# Side-chain replacements in a minibinder against a Streptomyces immunity protein

The starting design was a helical minibinder of 63 residues, modelled against an immunity protein 35 domain-containing protein from Streptomyces.

Target sequence: MLDKEQAERRAAEFLAGESRSWGQSSSVRIIPEYCFVDGEQFIAPYDHIDYLDNGHEDMQLGGNLPVVVDLVTGACRFIDWEEADAFMARDLL

Starting design: LEGLSPKERGREEIERYQRRRREYYKVYNKVVEVLAAKGAPPEVLEGLSIYSYAFLVAILRAQ

Predicted complex (target, then binder):
């Protein structure tokens, strides 16, 4: 299984690849402090760098569901809304 | 944050971010609902996921 650093790197690489086509919203990064493990999944929230690092509160994204990394396989995707709702109900997200 | 340990401050900041993001998710989902009801095509709805909160609010106000 991937360790936390390996999973975070996989999440960051996936986000970078996916965000290349997002125009102005391509300036995004994983928020390491908000990542968590749930079973065999690593959940990695992200947001706009101008919001996170430069104090531009108007740049915070609204529909930006986290990256999930399968700790067994290393496969990456974004979570869906059913998953997000479940994590929020458990106060994980 | 006065009187909080470093661990307590870190947890409080995470919880504050989570609360704000949940509010932003509600606005996002409302925009998707309104635009879908008006017949917005799938590619427009998919593009909303990467919009800033401020822009999503502006869309709602324009409705």

All structures and effects on binding described here were predicted by computation, and none was measured.

The binder's first helix ran across the target, setting I14 and Y17 against target Y34, and Y25, Y28 and N29 against target W81. Binder residues 49 to 56, spanning the turn between the second and third helices, met target W22, S25 and the stretch from D58 to N64. Each candidate was made from, and compared with, the best design so far, called the parent.

## R21I

The replacement R21I, in the first helix, was computed to be unfavorable. Arginine had rested against target L93, whereas the candidate could not be placed reliably on the target. A short, branched hydrocarbon may have lacked the reach or charge suited to this site.

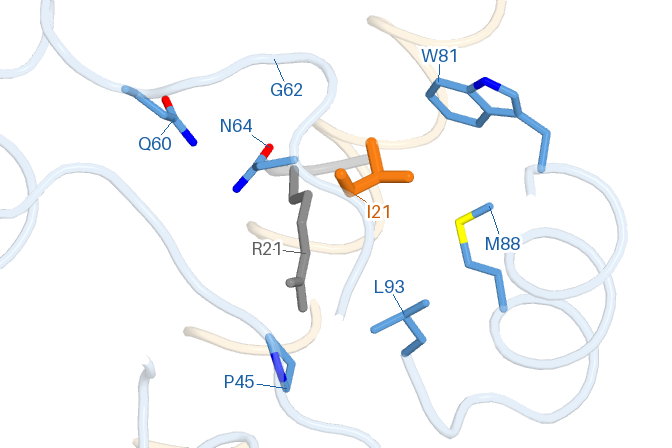
R21I, with the old side chain in gray, the new one in orange and target residues, including Q60, N64 and L93, in blue. The close-ups each come from a single predicted structure, whose polar contacts are dashed; the text follows the consensus of the predictions, so the two can differ.

## S49N

In the second helix, S49N was also computed to be unfavorable. Serine had shared a backbone hydrogen bond with target N64. Asparagine could in principle do the same, and without a dependable model of the complex the cause remained unclear.

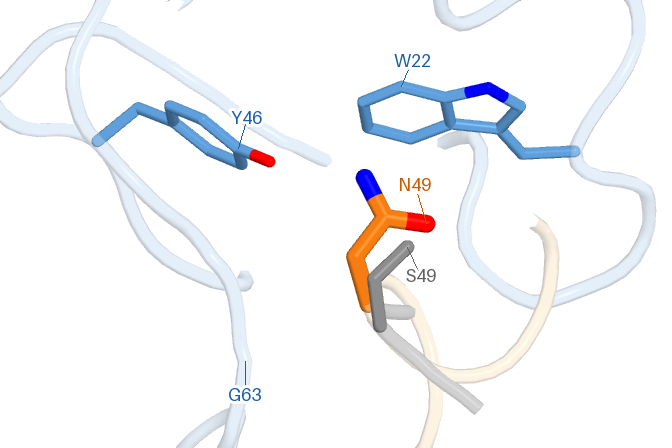
S49N beside target W22, Y46 and G63.

## E13I and Y25F

Together, E13I and Y25F in the first helix were computed to be unfavorable. Binder E13 had only grazed target Y34, but Y25 had nestled among target G62, G63, L65, W81 and M88 and hydrogen-bonded to the N64 backbone. The candidate's placement was uncertain. Loss of the tyrosine hydroxyl was a plausible cause, though E13I could have contributed.

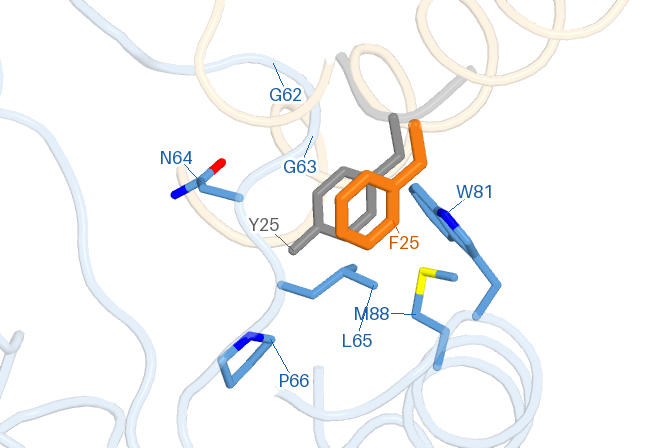
Y25F among target residues including N64, L65, W81 and M88.

## Y25T and Y51H

The candidate pairing Y25T with Y51H was computed to be unfavorable, and no trustworthy complex emerged. Threonine removed the large ring at binder position 25, while binder Y51, in the loop, had held target G62 through its backbone. Lost packing at position 25 seemed the likelier explanation, but the effects were not separated here.

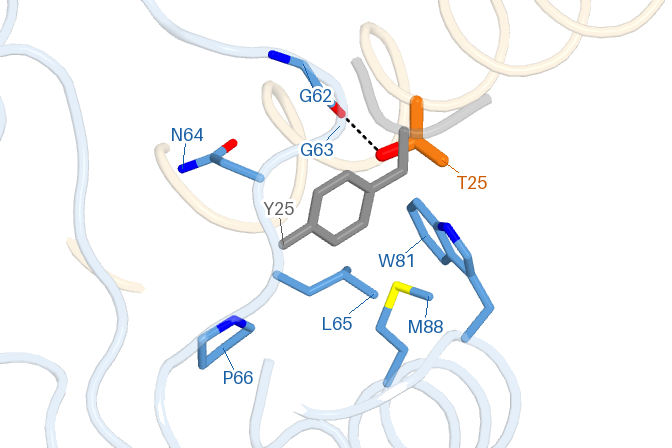
Y25T with target G62 to P66, W81 and M88.

## I50R

I50R, in the second helix, was computed to be favorable and was carried forward. Arginine kept isoleucine's contact with target W22 and its backbone hydrogen bond to target S25, although it no longer packed against S25. Its long chain and flat, charged tip can both lie well against a tryptophan ring.

Elsewhere, binder R21 gained a salt bridge with target D47 and hydrogen bonds to target N64 and the L61 backbone, while binder S49 lost its bond to N64. Part of the benefit may therefore have arisen away from the replacement.

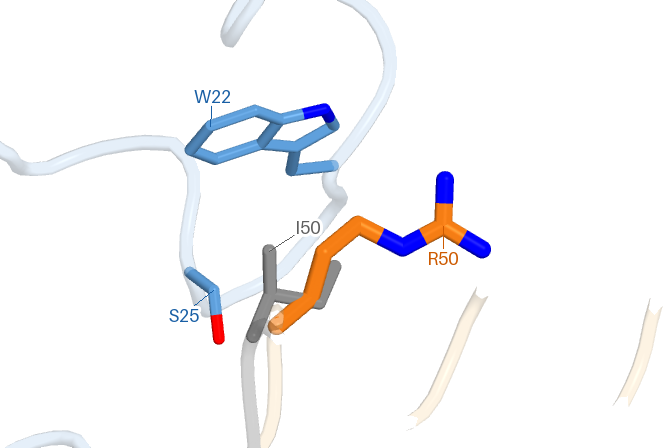
I50R next to target W22 and S25.

## R21H and Y53D

Combining R21H with Y53D was computed to be strongly unfavorable, leaving no credible bound arrangement. Histidine, shorter and mostly neutral, probably could not reproduce arginine's links to target D47, L61 and N64. Aspartate also added a negative charge where binder Y53 had paired with the backbone of target Q60, so either change could have been responsible.

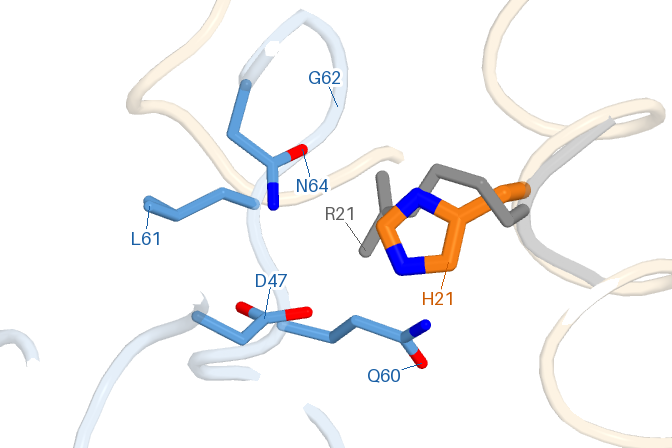
R21H laid onto the parent's pose, near target D47, L61 and N64.

## L56P

L56P, in the third helix, was computed to be highly unfavorable. Leucine had covered target G62, and the candidate had no well-defined position on the target. Proline lacks the amide hydrogen that a helix needs, so it may have distorted the fold as well as removing a contact.

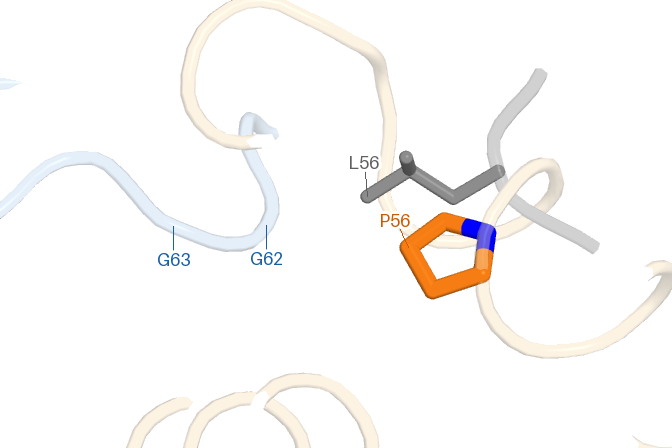
L56P opposite target G62 and G63.

## S52E

The loop replacement S52E was computed to be unfavorable. Both residues lay against target M59, so the contacts did not explain the difference. Repulsion from nearby target D58 was one possibility.

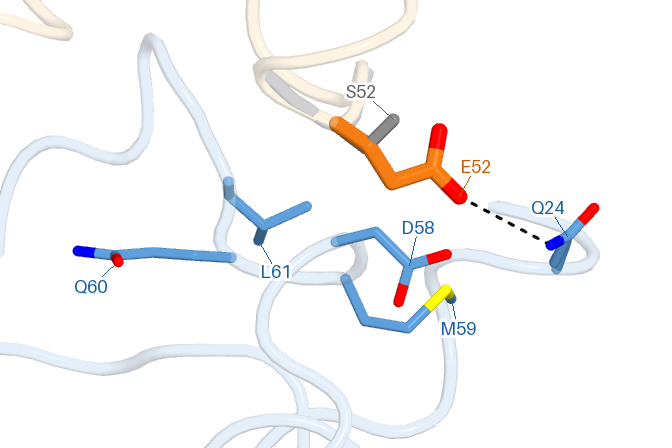
S52E with target Q24 and D58 to L61.

## A54G

Trimming the third helix's alanine with A54G was computed to be unfavorable. Either residue only brushed target D58, but binder Y25 lost its packing against target G63. Glycine's flexibility may have loosened the helix and shifted the fit.

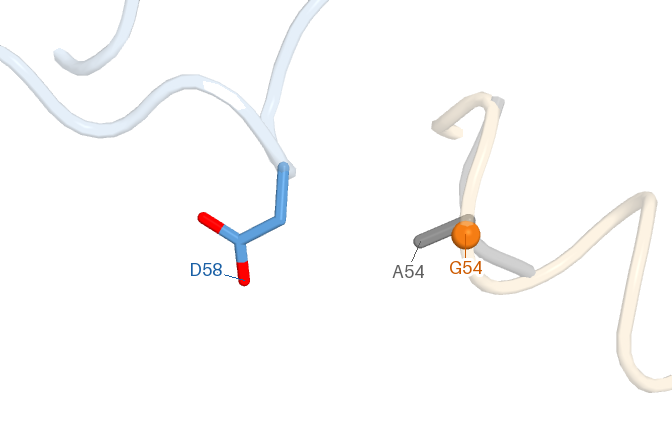
A54G near target D58.

## Y53H

Y53H, at the start of the third helix, was computed to be strongly favorable, and this candidate became the parent. Histidine retained the backbone hydrogen bond with target Q60, while binder R21 lost its bond to the backbone of target L61. The smaller ring may have fitted more easily, but the contacts did not account for so large a gain.

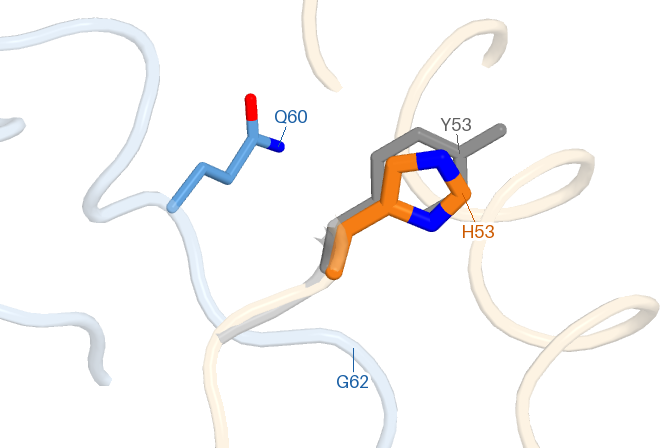
Y53H alongside target Q60 and G62.

## N29H and Y51H

N29H with Y51H was computed to be roughly neutral, so the parent was kept. Binder H29 still met target W81, and H51 preserved the backbone bond to target G62, although binder Y28 lost its contact with that glycine. Unless opposing effects cancelled, both positions tolerated histidine.

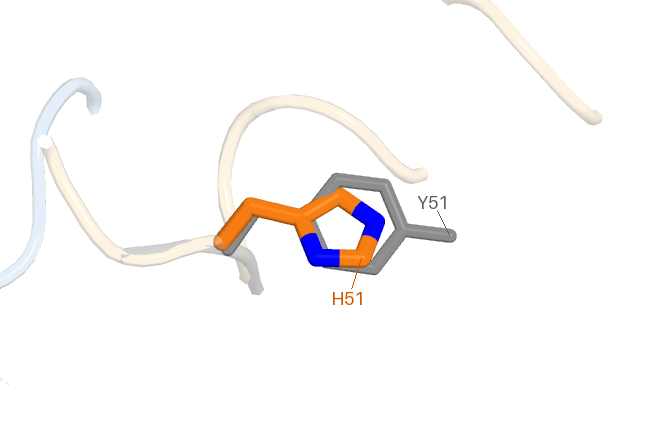
Binder replacement Y51H, with no target residue close enough to be drawn.

## R21L

R21L was computed to be markedly unfavorable. In this parent, arginine made only glancing contact with target P45, Q60 and L93, yet the leucine candidate could not be docked convincingly. As with isoleucine, the result suggested that a purely hydrophobic side chain was poorly suited to the polar site near target D47.

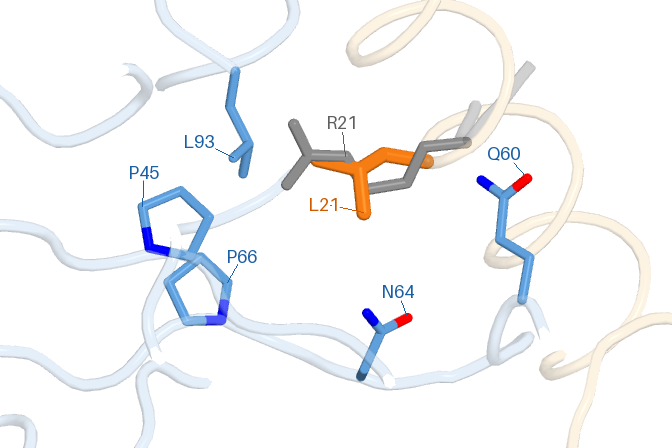
R21L superimposed on the parent's pose, with target residues including P45, Q60 and L93.

## Y25L

On its own, Y25L was computed to be unfavorable. Leucine still reached target G63, L65 and M88, but gave up G62, W81 and the hydrogen bond to the N64 backbone. Hydrophobic bulk apparently replaced only part of what tyrosine supplied.

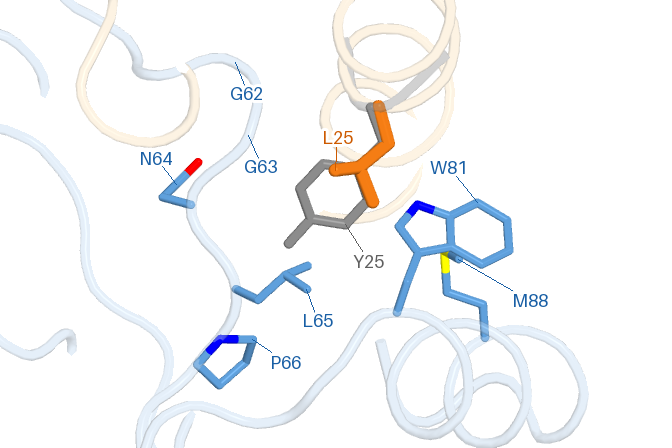
Y25L amid target G62 to P66, W81 and M88.

## Y25W and H53T

The pair Y25W and H53T was computed to be strongly unfavorable. Tryptophan lost target G63 but added P66 and L93, and hydrogen-bonded to N64. Threonine kept the backbone pairing with target Q60 and added another bond to it, while binder R20 and S49 gained packing against target Q60 and G63, respectively.

A richer set of contacts thus did not mean better predicted binding. The larger ring may have strained the fit, or the loss of histidine may have been costly.

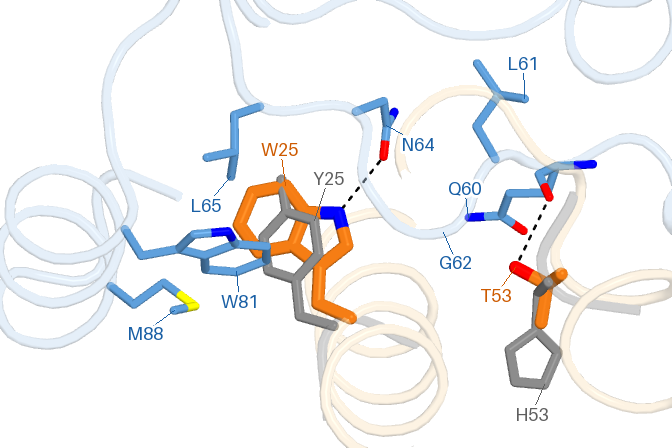
Y25W and H53T with target residues including Q60, N64, W81 and M88.

## I14L and R21K

I14L and R21K, both in the first helix, were computed to be favorable together and were carried forward. Leucine lay against target Y34 as isoleucine had. Lysine exchanged arginine's slight contacts for a salt bridge with target D47 and hydrogen bonds to target N64 and the L61 backbone, while binder Y25 lost contact with target G62. The new polar links offered a plausible explanation, but neither replacement was tested alone.

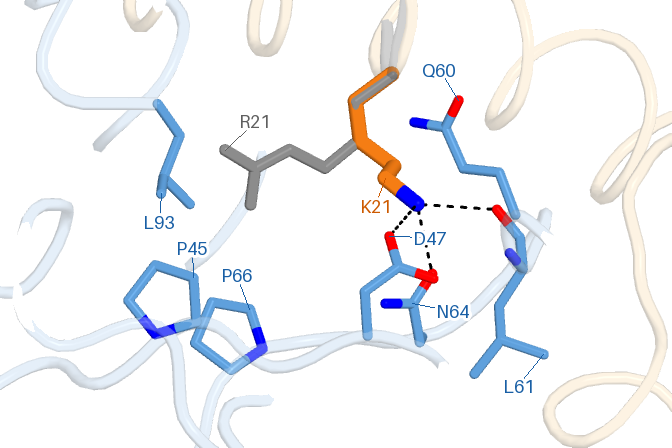
R21K among target residues including D47, L61 and N64.

## R20N

R20N was computed to make little difference and was not retained. Arginine, on the first helix, had formed a salt bridge with target E57, whereas asparagine found no lasting partner. The bridge apparently contributed little, as is common where water competes for charged groups.

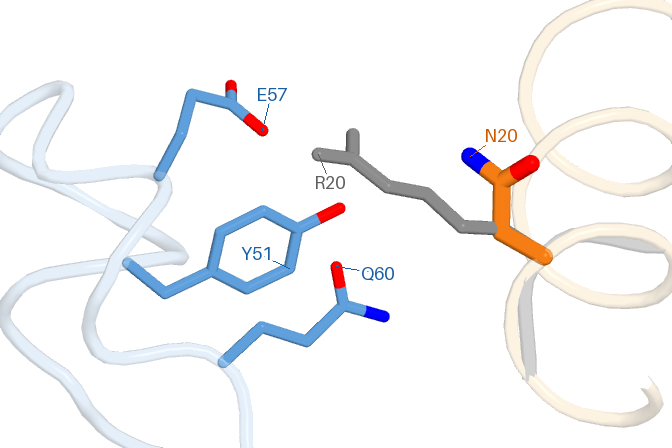
R20N near target Y51, E57 and Q60.

## N29M and H53S

The candidate bearing N29M and H53S was computed to be unfavorable. Methionine stayed against target W81, and serine kept the backbone pairing with target Q60 while adding another bond to it. Binder Y25, S49 and A54 also gained contacts with target G62, N64 and D58, respectively. These gains left the outcome unexplained, and although losing histidine may have mattered, N29M could not be excluded.

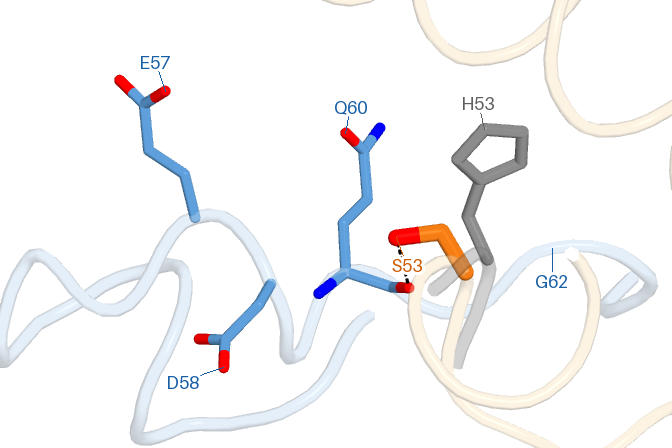
H53S beside target E57, D58, Q60 and G62.

## Y51M

In the binder's loop, Y51M was computed to be essentially neutral, and the parent stood. The hydrogen bond to target G62 persisted, as expected for an interaction between backbones.

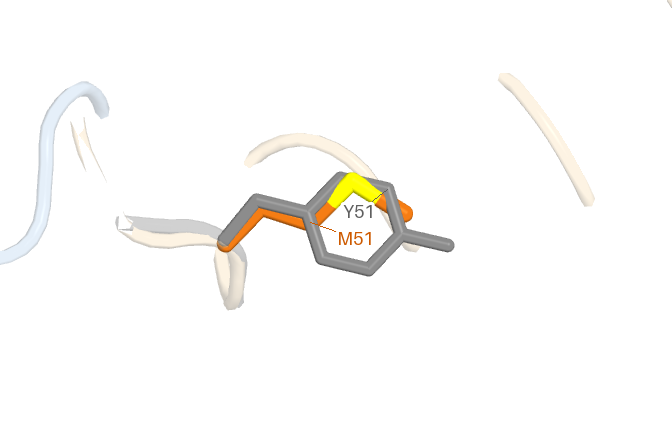
Binder replacement Y51M, with no target residue near enough to show.

## The resulting design

The best design overall carried I14L, R21K, I50R and Y53H. Its interface was modelled with confidence, and its predicted binding was far more favorable than that of the start.

Final sequence: LEGLSPKERGREELERYQRRKREYYKVYNKVVEVLAAKGAPPEVLEGLSRYSHAFLVAILRAQ

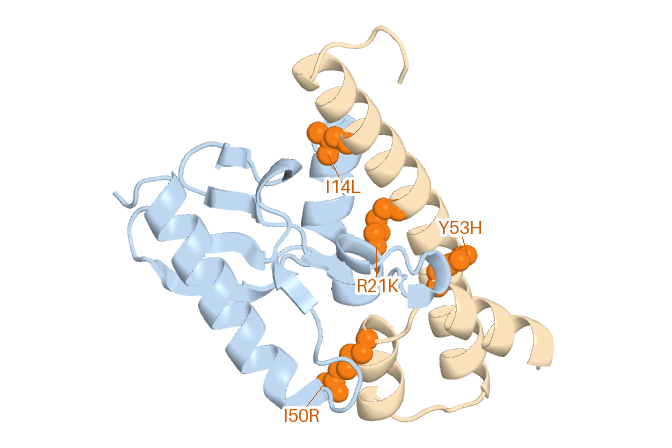
The final complex, with the target in pale blue, the binder in pale orange and side chains that differ from the start as orange spheres.

## What this target wants from a binder

The predictions favored a first helix with a long, positively charged side chain at position 21, within reach of target D47, and tyrosine at 25, combining ring packing with a hydrogen bond to target N64. Binder Y17, Q18, R22, Y24 and Y28 lined the same interface but were never varied. Around the loop, the predictions preferred arginine at 50 against target W22, serine at 52, alanine at 54 and especially histidine at 53. Positions 20 and 51 appeared more tolerant.

The changes to avoid, by the same predictions, were hydrophobic residues at 21, departures from tyrosine at 25, glutamate at 52, and glycine at 54 or proline at 56 in the third helix.